# Nanobody variants against a bacterial DNA repair methyltransferase

A phenylalanine projects from a helix of the target, a bacterial methylated-DNA--protein-cysteine methyltransferase, and the starting nanobody gathers nonpolar side chains around it. All structures and outcomes here are computed predictions, untested by experiment.

Target sequence: MENFKYSYLQSPIGKLLLVRSRKGLKHIVFERNILRFFHETNSKQDCNELIEDNTALELIKQQLEEYFCEKRYRFKIQLDISVPPFYLKVMQEVLTIPYGKVRSYKEIADRINNPKAFRAVGSANANNTIPIIIPCHRVICHSGALGGYGGGLKIKKYLLKNEGVI

Starting nanobody: EVQLVESGGGVVQPGGSLRLSCAASGFLLYRYYNYWYRQAAGIERELIAAIIRNGDPFYVDSVKGRFTISRDNSENTMYLQMNSLRAEDTGLYYCATVLGPGGGRKEQYWGQGTLVTVSS

Folding the sequences together gives this model.
Amino acid sequence: MENFKYSYLQSPIGKLLLVRSRKGLKHIVFERNILRFFHETNSKQDCNELIEDNTALELIKQQLEEYFCEKRYRFKIQLDISVPPFYLKVMQEVLTIPYGKVRSYKEIADRINNPKAFRAVGSANANNTIPIIIPCHRVICHSGALGGYGGGLKIKKYLLKNEGVI
Amino acid sequence: EVQLVESGGGVVQPGGSLRLSCAASGFLLYRYYNYWYRQAAGIERELIAAIIRNGDPFYVDSVKGRFTISRDNSENTMYLQMNSLRAEDTGLYYCATVLGPGGGRKEQYWGQGTLVTVSS
């Protein structure tokens, strides 16, 4: 079993927990979810240990800091995405949404050739393990309403404002 | 033998304070993640606080700012300082720790609980 490395990033949206594997960035966890994340990870058998290592996450933190200061519009970070195949399809399409742009749940469902699956797109977004970098905050209702967000709507609004969408 | 023993529960008025203790034997608390749970009548156990190996504390929103988890490694004891208590804080309070090798089978161990009653 692999040891995962973690570090914290203070940000305008609160403390973020960053977790990586040898393959790349595995989780970004919003502050309100950190307690549950540690409990669930500690109870599972799919990793050996979580080890604090600020150096291992330093380059990822630098890119996120640049994003929050509006000096970065694209991330150059290897990701370790371990999700069911349908969720992976959704996340790959969400990754194509440019900074400062949005797409609807329906548009994402159309782009994965499953136009009736917009509810399932919502479920995939709710299970996004690497928010911000996989930009599910850029997915909104076709009406213009924000929809849900795993970190709460306050954070979704902040990210969209940061990008000039709202 | 792995054992967790809670103490410090009692009856307090709203706005009052209590300090709960969790004494561990058979293992060292600081080597593991340690948790506080509570259980009100008719409700499932609720995870309310954690302290991880490096001493960093985490809380659910309903207790954040009012409760403080801490650990005294020399006494092998964990604490929950509960301030500004409310009627809805009434319940059995449990400490818990997950033990087992990394990558192997893990088990969560529980204390027997200590009762906290907040009533006027």
């Amino acid at each position: 079993m692999e040891n995962f490395k973690y570090s914290y990033l203070q940000s305008p949206i609160g403390k973020l927990l960053l977790v990586r594997s040898r393959k790349g960035l595995k989780h970004i966890v919003f502050e309100r979810n950190i307690l549950r994340f540690f409990h669930e990870t500690n109870s599972k058998q799919d990793c050996n240990e979580l080890i604090e290592d600020n150096t291992a996450l330093e380059l990822i933190k630098q890119q996120l800091e640049e994003y929050f200061c509006e000096k970065r519009y694209r991330f150059k970070i290897q990701l370790d995405i371990s999700v069911p195949p349908f969720y992976l399809k959704v996340m790959q399409e969400v990754l194509t949404i440019p900074y400062g742009k949005v797409r609807s749940y329906k548009e994402i469902a159309d782009r994965i050739n499953n136009p009736k699956a917009f509810r399932a797109v919502g479920s995939a977004n709710a299970n996004n393990t690497i928010p911000i970098i996989i930009p599910c905050h850029r997915v909104i209702c076709h009406s213009g309403a924000l929809g849900g967000y795993g970190g709460g709507l306050k954070i979704k609004k902040y990210l969209l404002k940061n990008e000039g969408v709202i | 033998e792995v054992q967790l023993v809670e103490s410090g529960g009692g009856v307090v008025q709203p706005g009052g304070s209590l300090r709960l203790s969790c004494a561990a034997s058979g293992f060292l608390l600081y080597r593991y993640y340690n948790y506080w749970y509570r259980q009100a009548a008719g409700i499932e156990r609720e995870l309310i606080a954690a302290i991880i190996r490096n001493g960093d504390p985490f809380y659910v929103d309903s207790v954040k700012g009012r409760f403080t988890i801490s650990r005294d490694n020399s006494e092998n004891t964990m604490y929950l300082q509960m301030n500004s208590l409310r009627a809805e804080d009434t319940g059995l309070y449990y400490c818990a720790t997950v033990l087992g090798p990394g990558g192997g089978r893990k088990e969560q161990y529980w204390g027997q609980g200590t009762l906290v009653t907040v009533s006027s």

Numbering is sequential along each chain, not an antibody scheme. Mutations are always in the binder, and each variant is compared with the parent sequence, the best design so far.

## Tyr33Ile, Arg53Pro and Gly103Pro

Problem. Tyr33 rests against target Phe38 and Asn42, Arg53 forms a salt bridge with target Glu49, and the Gly103 backbone hydrogen-bonds to target Asn48. How would affinity compare with Tyr33Ile, Arg53Pro and Gly103Pro together?

Solution. Predicted affinity is lower, and no reliable pose emerges. Lost packing or charge pairing could be responsible, but the effects cannot be separated.

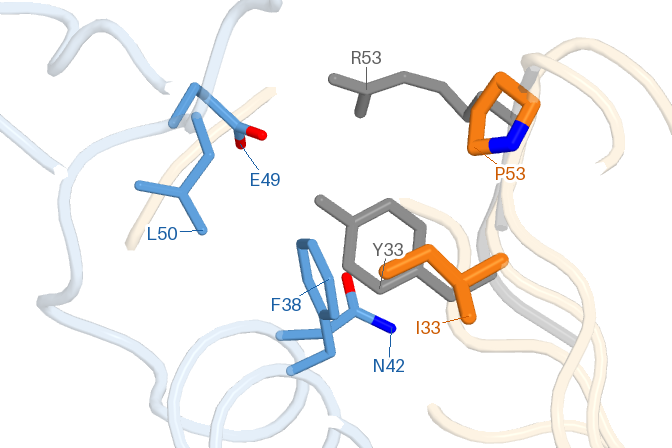
Tyr33Ile and Arg53Pro near target Phe38, Asn42 and Glu49, with old side chains gray, new ones orange and target residues blue. Throughout, dashed lines are the polar contacts of just the one model drawn; the description keeps to bonds found in a majority of the models.

## Lys106Gln

Problem. Lys106, in the CDR3 loop, hydrogen-bonds to the backbone of target Asn42. Would discarding Lys106Gln mean missing a better binder?

Solution. No, predicted binding declines sharply, and the pose becomes uncertain. Lysine's reach and charge probably suit this backbone contact.

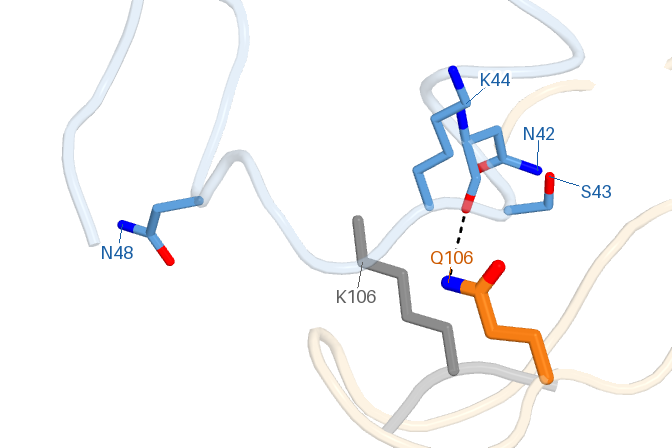
Lys106Gln beside target Asn42, Ser43 and Lys44.

## Asp56Asn

Problem. Asp56, in CDR2, hydrogen-bonds to target Tyr8. Is Asp56Asn a good idea for binding?

Solution. No, modelled binding drops steeply, leaving no dependable pose. A carboxylate probably accepts the tyrosine's hydrogen bond better than a neutral amide of similar shape.

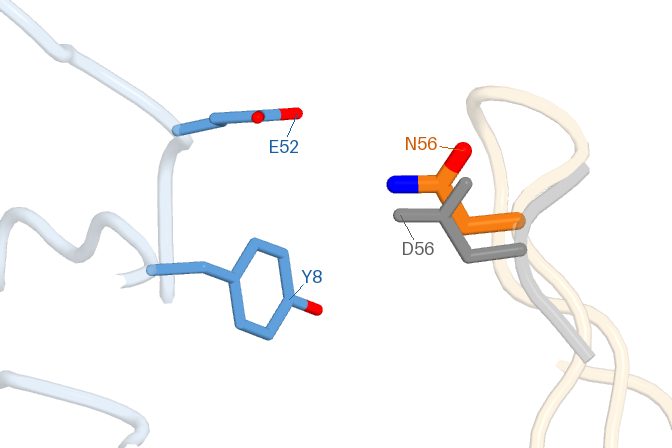
Asp56Asn beside target Tyr8 and Glu52.

## Tyr33Leu

Problem. Tyr33, in CDR1, lies against target Phe38 and Asn42. Does Tyr33Leu gain or lose affinity?

Solution. It loses a great deal of predicted affinity, and its placement is unclear. Leucine is hydrophobic but lacks tyrosine's ring and hydroxyl, either of which may matter on this partly polar surface.

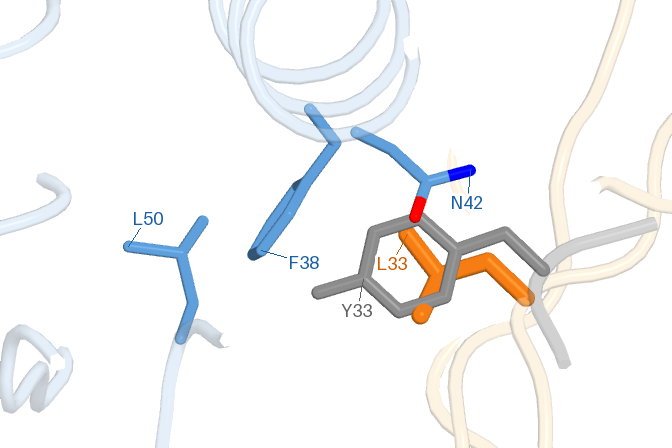
Tyr33Leu beside target Phe38, Asn42 and Leu50.

## Gly103Pro

Problem. The backbone of Gly103, in CDR3, bonds to target Asn48. What does Gly103Pro alone do to the interaction?

Solution. The predicted interaction holds about level, and the parent sequence stays. Proline only grazes target Gln45, but the backbones of binder Gly104, Arg105 and Lys106 gain hydrogen bonds to that residue, plausibly offsetting the lost bond.

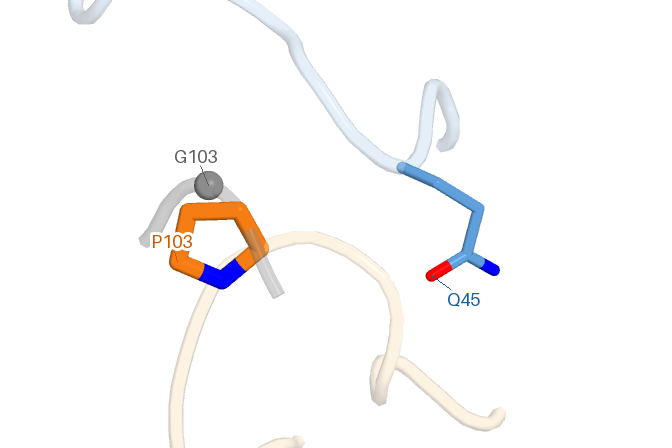
Gly103Pro near target Gln45, with the old binder laid onto the new pose.

## Arg53Lys, Phe58Arg and Gly103Pro

Problem. Arg53 pairs with target Glu49, Phe58 in CDR2 covers target Tyr8, Ile34, Leu35 and Phe38, and Gly103 bonds to target Asn48. Does combining Arg53Lys, Phe58Arg and Gly103Pro reduce binding?

Solution. Yes, predicted binding falls greatly, with no trustworthy pose. Gly103Pro is neutral alone, so suspicion falls on placing a charge against a nonpolar patch, or on altering the salt bridge.

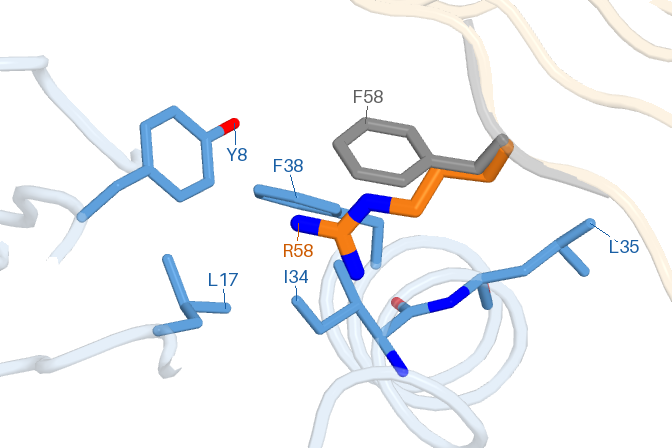
Phe58Arg laid onto the earlier pose, near target Tyr8, Ile34, Leu35 and Phe38.

## Ile52Leu, Val98Ile and Gly103Pro

Problem. Ile52 in CDR2 contacts target Phe38, Val98 in CDR3 brushes target Asn42 and Ser43, and Gly103 bonds to target Asn48. How would a variant with Ile52Leu, Val98Ile and Gly103Pro compare?

Solution. Its computed affinity is lower. Leu52 still meets target Phe38, Ile98 settles against target Asn42 and Ser43, Pro103 reaches target Met1, and the loop backbone gains bonds to target Gln45. These contacts do not explain the decline.

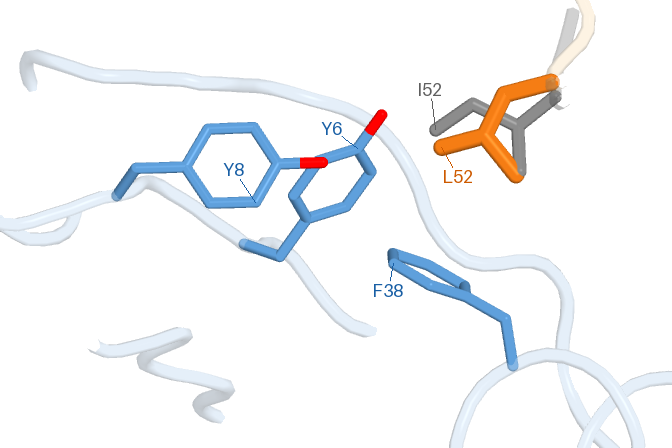
Ile52Leu beside target Tyr6, Tyr8 and Phe38.

## Arg105Phe

Problem. Arg105, in CDR3, makes glancing contact with target Gln45. Would skipping Arg105Phe overlook a better binder?

Solution. No, expected binding is far weaker, and the pose is unresolved. So faint a contact hardly explains this, though an exposed loop position may prefer a charged side chain.

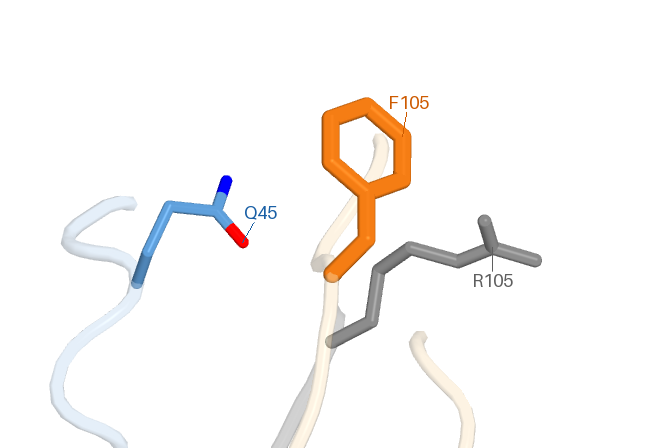
Arg105Phe beside target Gln45.

## Pro57Thr

Problem. Pro57, in CDR2, has no lasting contact with the target. Is Pro57Thr good or bad for binding?

Solution. Good: predicted affinity rises, and Pro57Thr enters the parent sequence. Threonine makes no steady contact either, although the binder's Lys106 backbone gains a bond to target Gln45. The benefit is presumably indirect, perhaps from relaxing proline's backbone constraint.

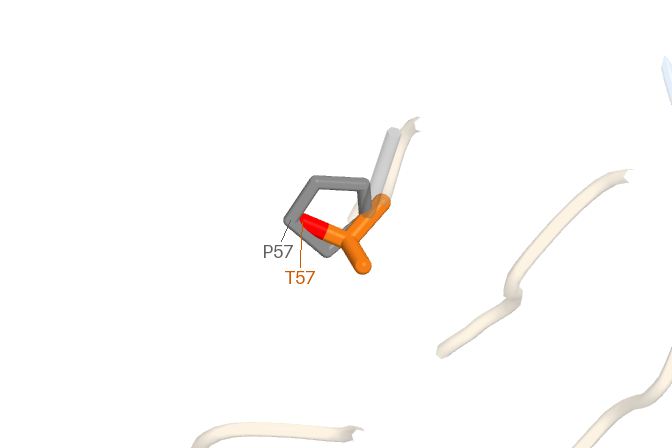
Pro57Thr, with no target residue close enough to draw.

## Tyr33Phe

Problem. Tyr33 leans on target Phe38 and Asn42. Does Tyr33Phe, which removes only the hydroxyl, gain or lose affinity?

Solution. It loses predicted affinity heavily, although the ring keeps both partners. The hydroxyl therefore appears important, for reasons the contacts do not reveal.

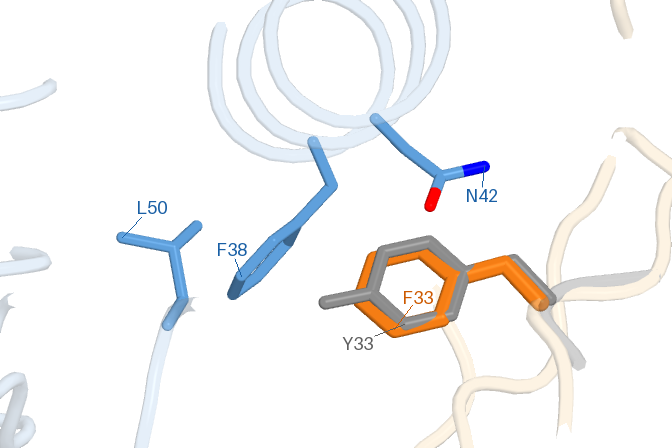
Tyr33Phe beside target Phe38, Asn42 and Leu50.

## Tyr35Arg

Problem. Tyr35, in CDR1, presses against target His39 and hydrogen-bonds to target Asn42. What does Tyr35Arg do to the interaction?

Solution. It greatly loosens the modelled interaction, and no clear pose remains. Flexible arginine probably cannot reproduce a rigid ring that both packs and positions a hydrogen bond.

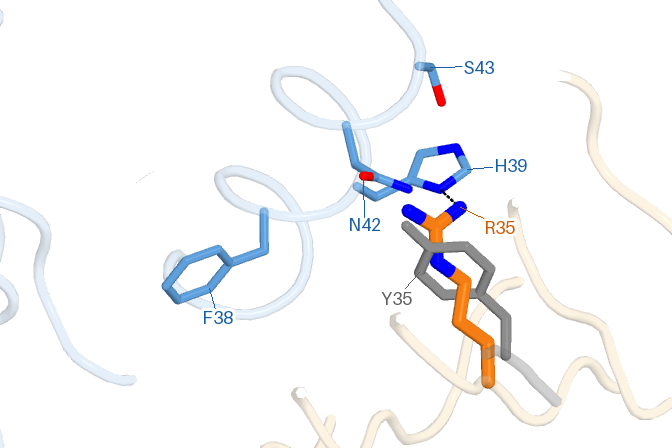
Tyr35Arg beside target His39 and Asn42.

## Ile52Leu, Phe58Ala and Gln108Arg

Problem. Ile52 touches target Phe38, Phe58 covers target Tyr8, Ile34, Leu35 and Phe38, and Gln108 in CDR3 bonds to target His39. Do Ile52Leu, Phe58Ala and Gln108Arg together reduce binding?

Solution. Yes, predicted binding is much weaker. Leu52 retains target Phe38, while Ala58 meets only target Leu35. Arg108 bonds to target His39 and Ser43, and binder Asp56 gains a bond to target Tyr6. Extra hydrogen bonds evidently guarantee nothing, and no single mutation can be blamed.

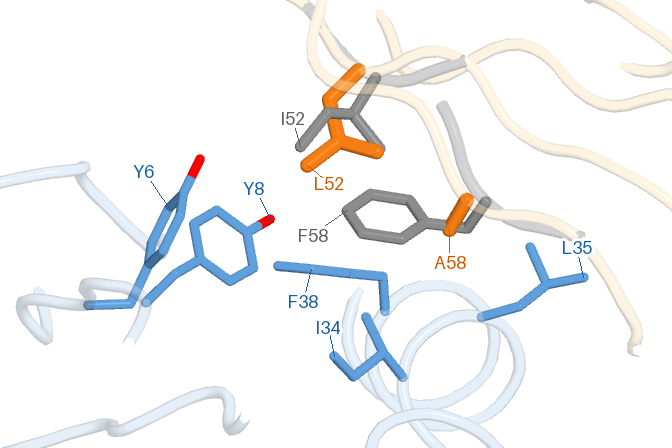
Phe58Ala and Ile52Leu near target Tyr8, Leu35 and Phe38.

## Lys106Trp

Problem. Lys106 now bonds to the backbones of target Asn42 and Lys44, and through its own backbone to target Gln45. How would affinity compare with Lys106Trp?

Solution. Computed affinity is far lower, without a settled pose. Like glutamine, tryptophan lacks the charged tip that probably holds those backbone carbonyls.

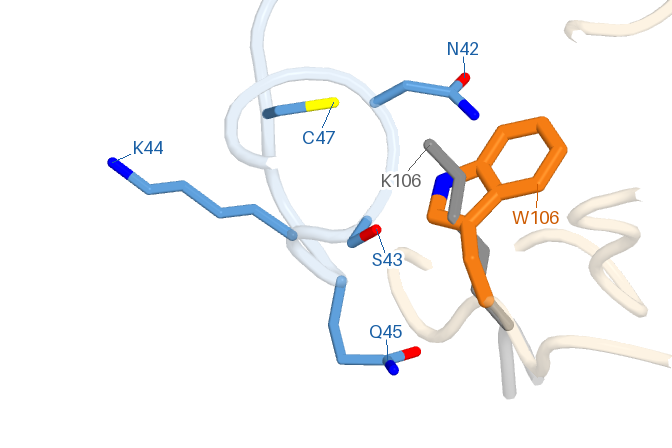
Lys106Trp laid onto the earlier pose, near target Asn42, Lys44 and Gln45.

## Tyr33Asn, Ala50Phe and Asp56Ile

Problem. Tyr33 contacts target Phe38 and Asn42, Ala50 in CDR2 skims target Leu35, and Asp56 bonds to target Tyr8 near the like charge of target Glu52. Would omitting the Tyr33Asn, Ala50Phe and Asp56Ile variant sacrifice a better binder?

Solution. No, predicted binding declines severely, and the pose is undetermined. Losing two sensitive side chains may outweigh any relief of repulsion, and the new phenylalanine may crowd the interface.

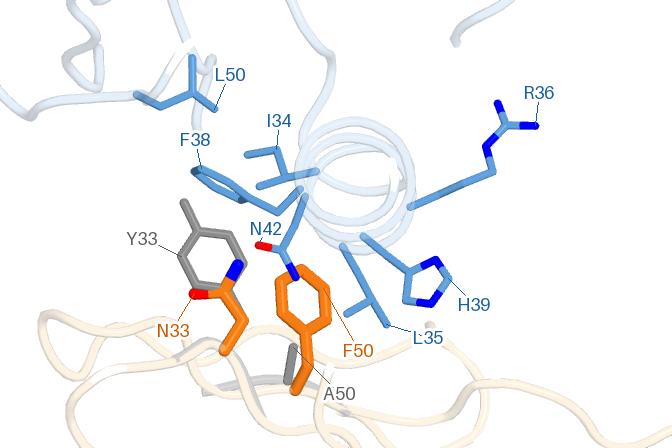
Tyr33Asn and Ala50Phe laid onto the earlier pose, near target Leu35, Phe38 and Asn42.

## Phe58Ala

Problem. Phe58 spans target Tyr8, Ile34, Leu35 and Phe38. Is Phe58Ala alone a good idea?

Solution. Yes, predicted affinity rises, and the mutation is carried forward. Alanine keeps target Ile34, Leu35 and Phe38, binder Asp56 gains a bond to target Tyr6, and binder Lys106 rests against target Gln45. A smaller nonpolar side chain may let the surfaces seat better. The earlier loss with Phe58Ala thus appears to depend on Ile52Leu, Gln108Arg or both.

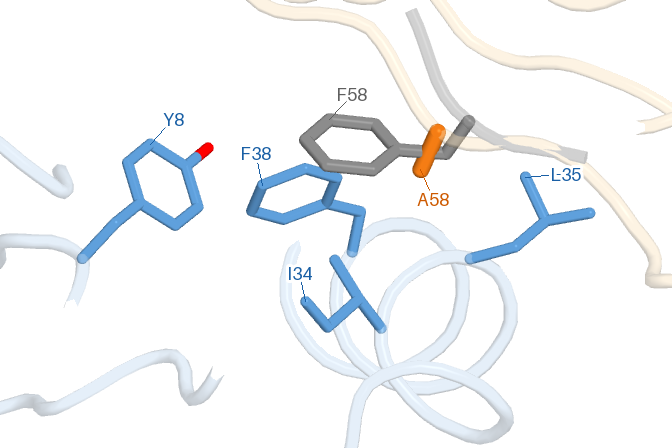
Phe58Ala beside target Tyr8, Ile34, Leu35 and Phe38.

## Val98Ile, Gly100Arg and Pro101Arg

Problem. In CDR3, Val98 lightly touches target Asn42 and Ser43, while Gly100 and Pro101 lack stable contacts. Does combining Val98Ile, Gly100Arg and Pro101Arg gain or lose affinity?

Solution. It gains predicted affinity, and all three are kept. Ile98 fits against target His39 and Ser43, Arg100 hydrogen-bonds to the backbone and side chain of target Gln45, and Arg101 finds no steady partner. The added packing and bonds plausibly help, but no mutation's contribution is isolated.

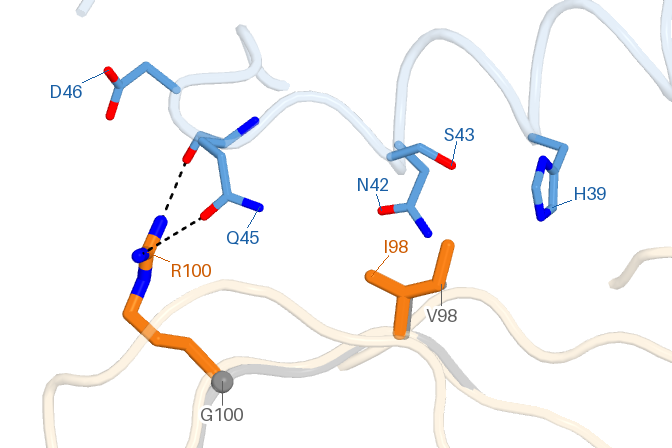
Val98Ile and Gly100Arg near target His39, Ser43 and Gln45.

## What this target wants

The best design carries Pro57Thr, Phe58Ala, Val98Ile, Gly100Arg and Pro101Arg. It is predicted to bind far better than the start, with a confidently modelled interface.

Final sequence: EVQLVESGGGVVQPGGSLRLSCAASGFLLYRYYNYWYRQAAGIERELIAAIIRNGDTAYVDSVKGRFTISRDNSENTMYLQMNSLRAEDTGLYYCATILRRGGGRKEQYWGQGTLVTVSS

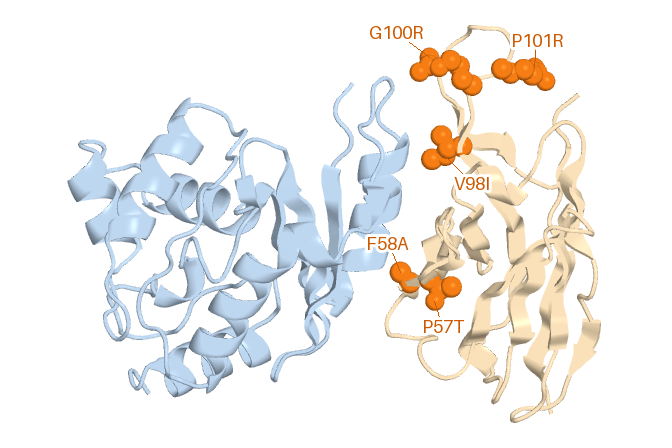
The final complex, with the target pale blue, the binder pale orange and changed side chains as orange spheres.

Along the target helix bearing Leu35, Phe38, His39 and Asn42, the predictions favor tyrosines at binder positions 33 and 35 and a small nonpolar residue at 58. Binder Tyr37, Leu47, Ile52, Ile98 and Gln108 complete this surface.

At the edges, they favor polar partners: aspartate at 56 for target Tyr6 and Tyr8, and lysine at 106 for the target backbone. The best model also pairs binder Arg53 with target Glu49, binder Lys64 with target Glu31, and binder Arg100 with target Gln45. Threonine is preferred over proline at 57 despite making no steady contact.

The predictions argue against removing the binder's Tyr33 hydroxyl, replacing Tyr35 with arginine, neutralizing Asp56 or Lys106, and placing aromatic side chains at 105 or 106.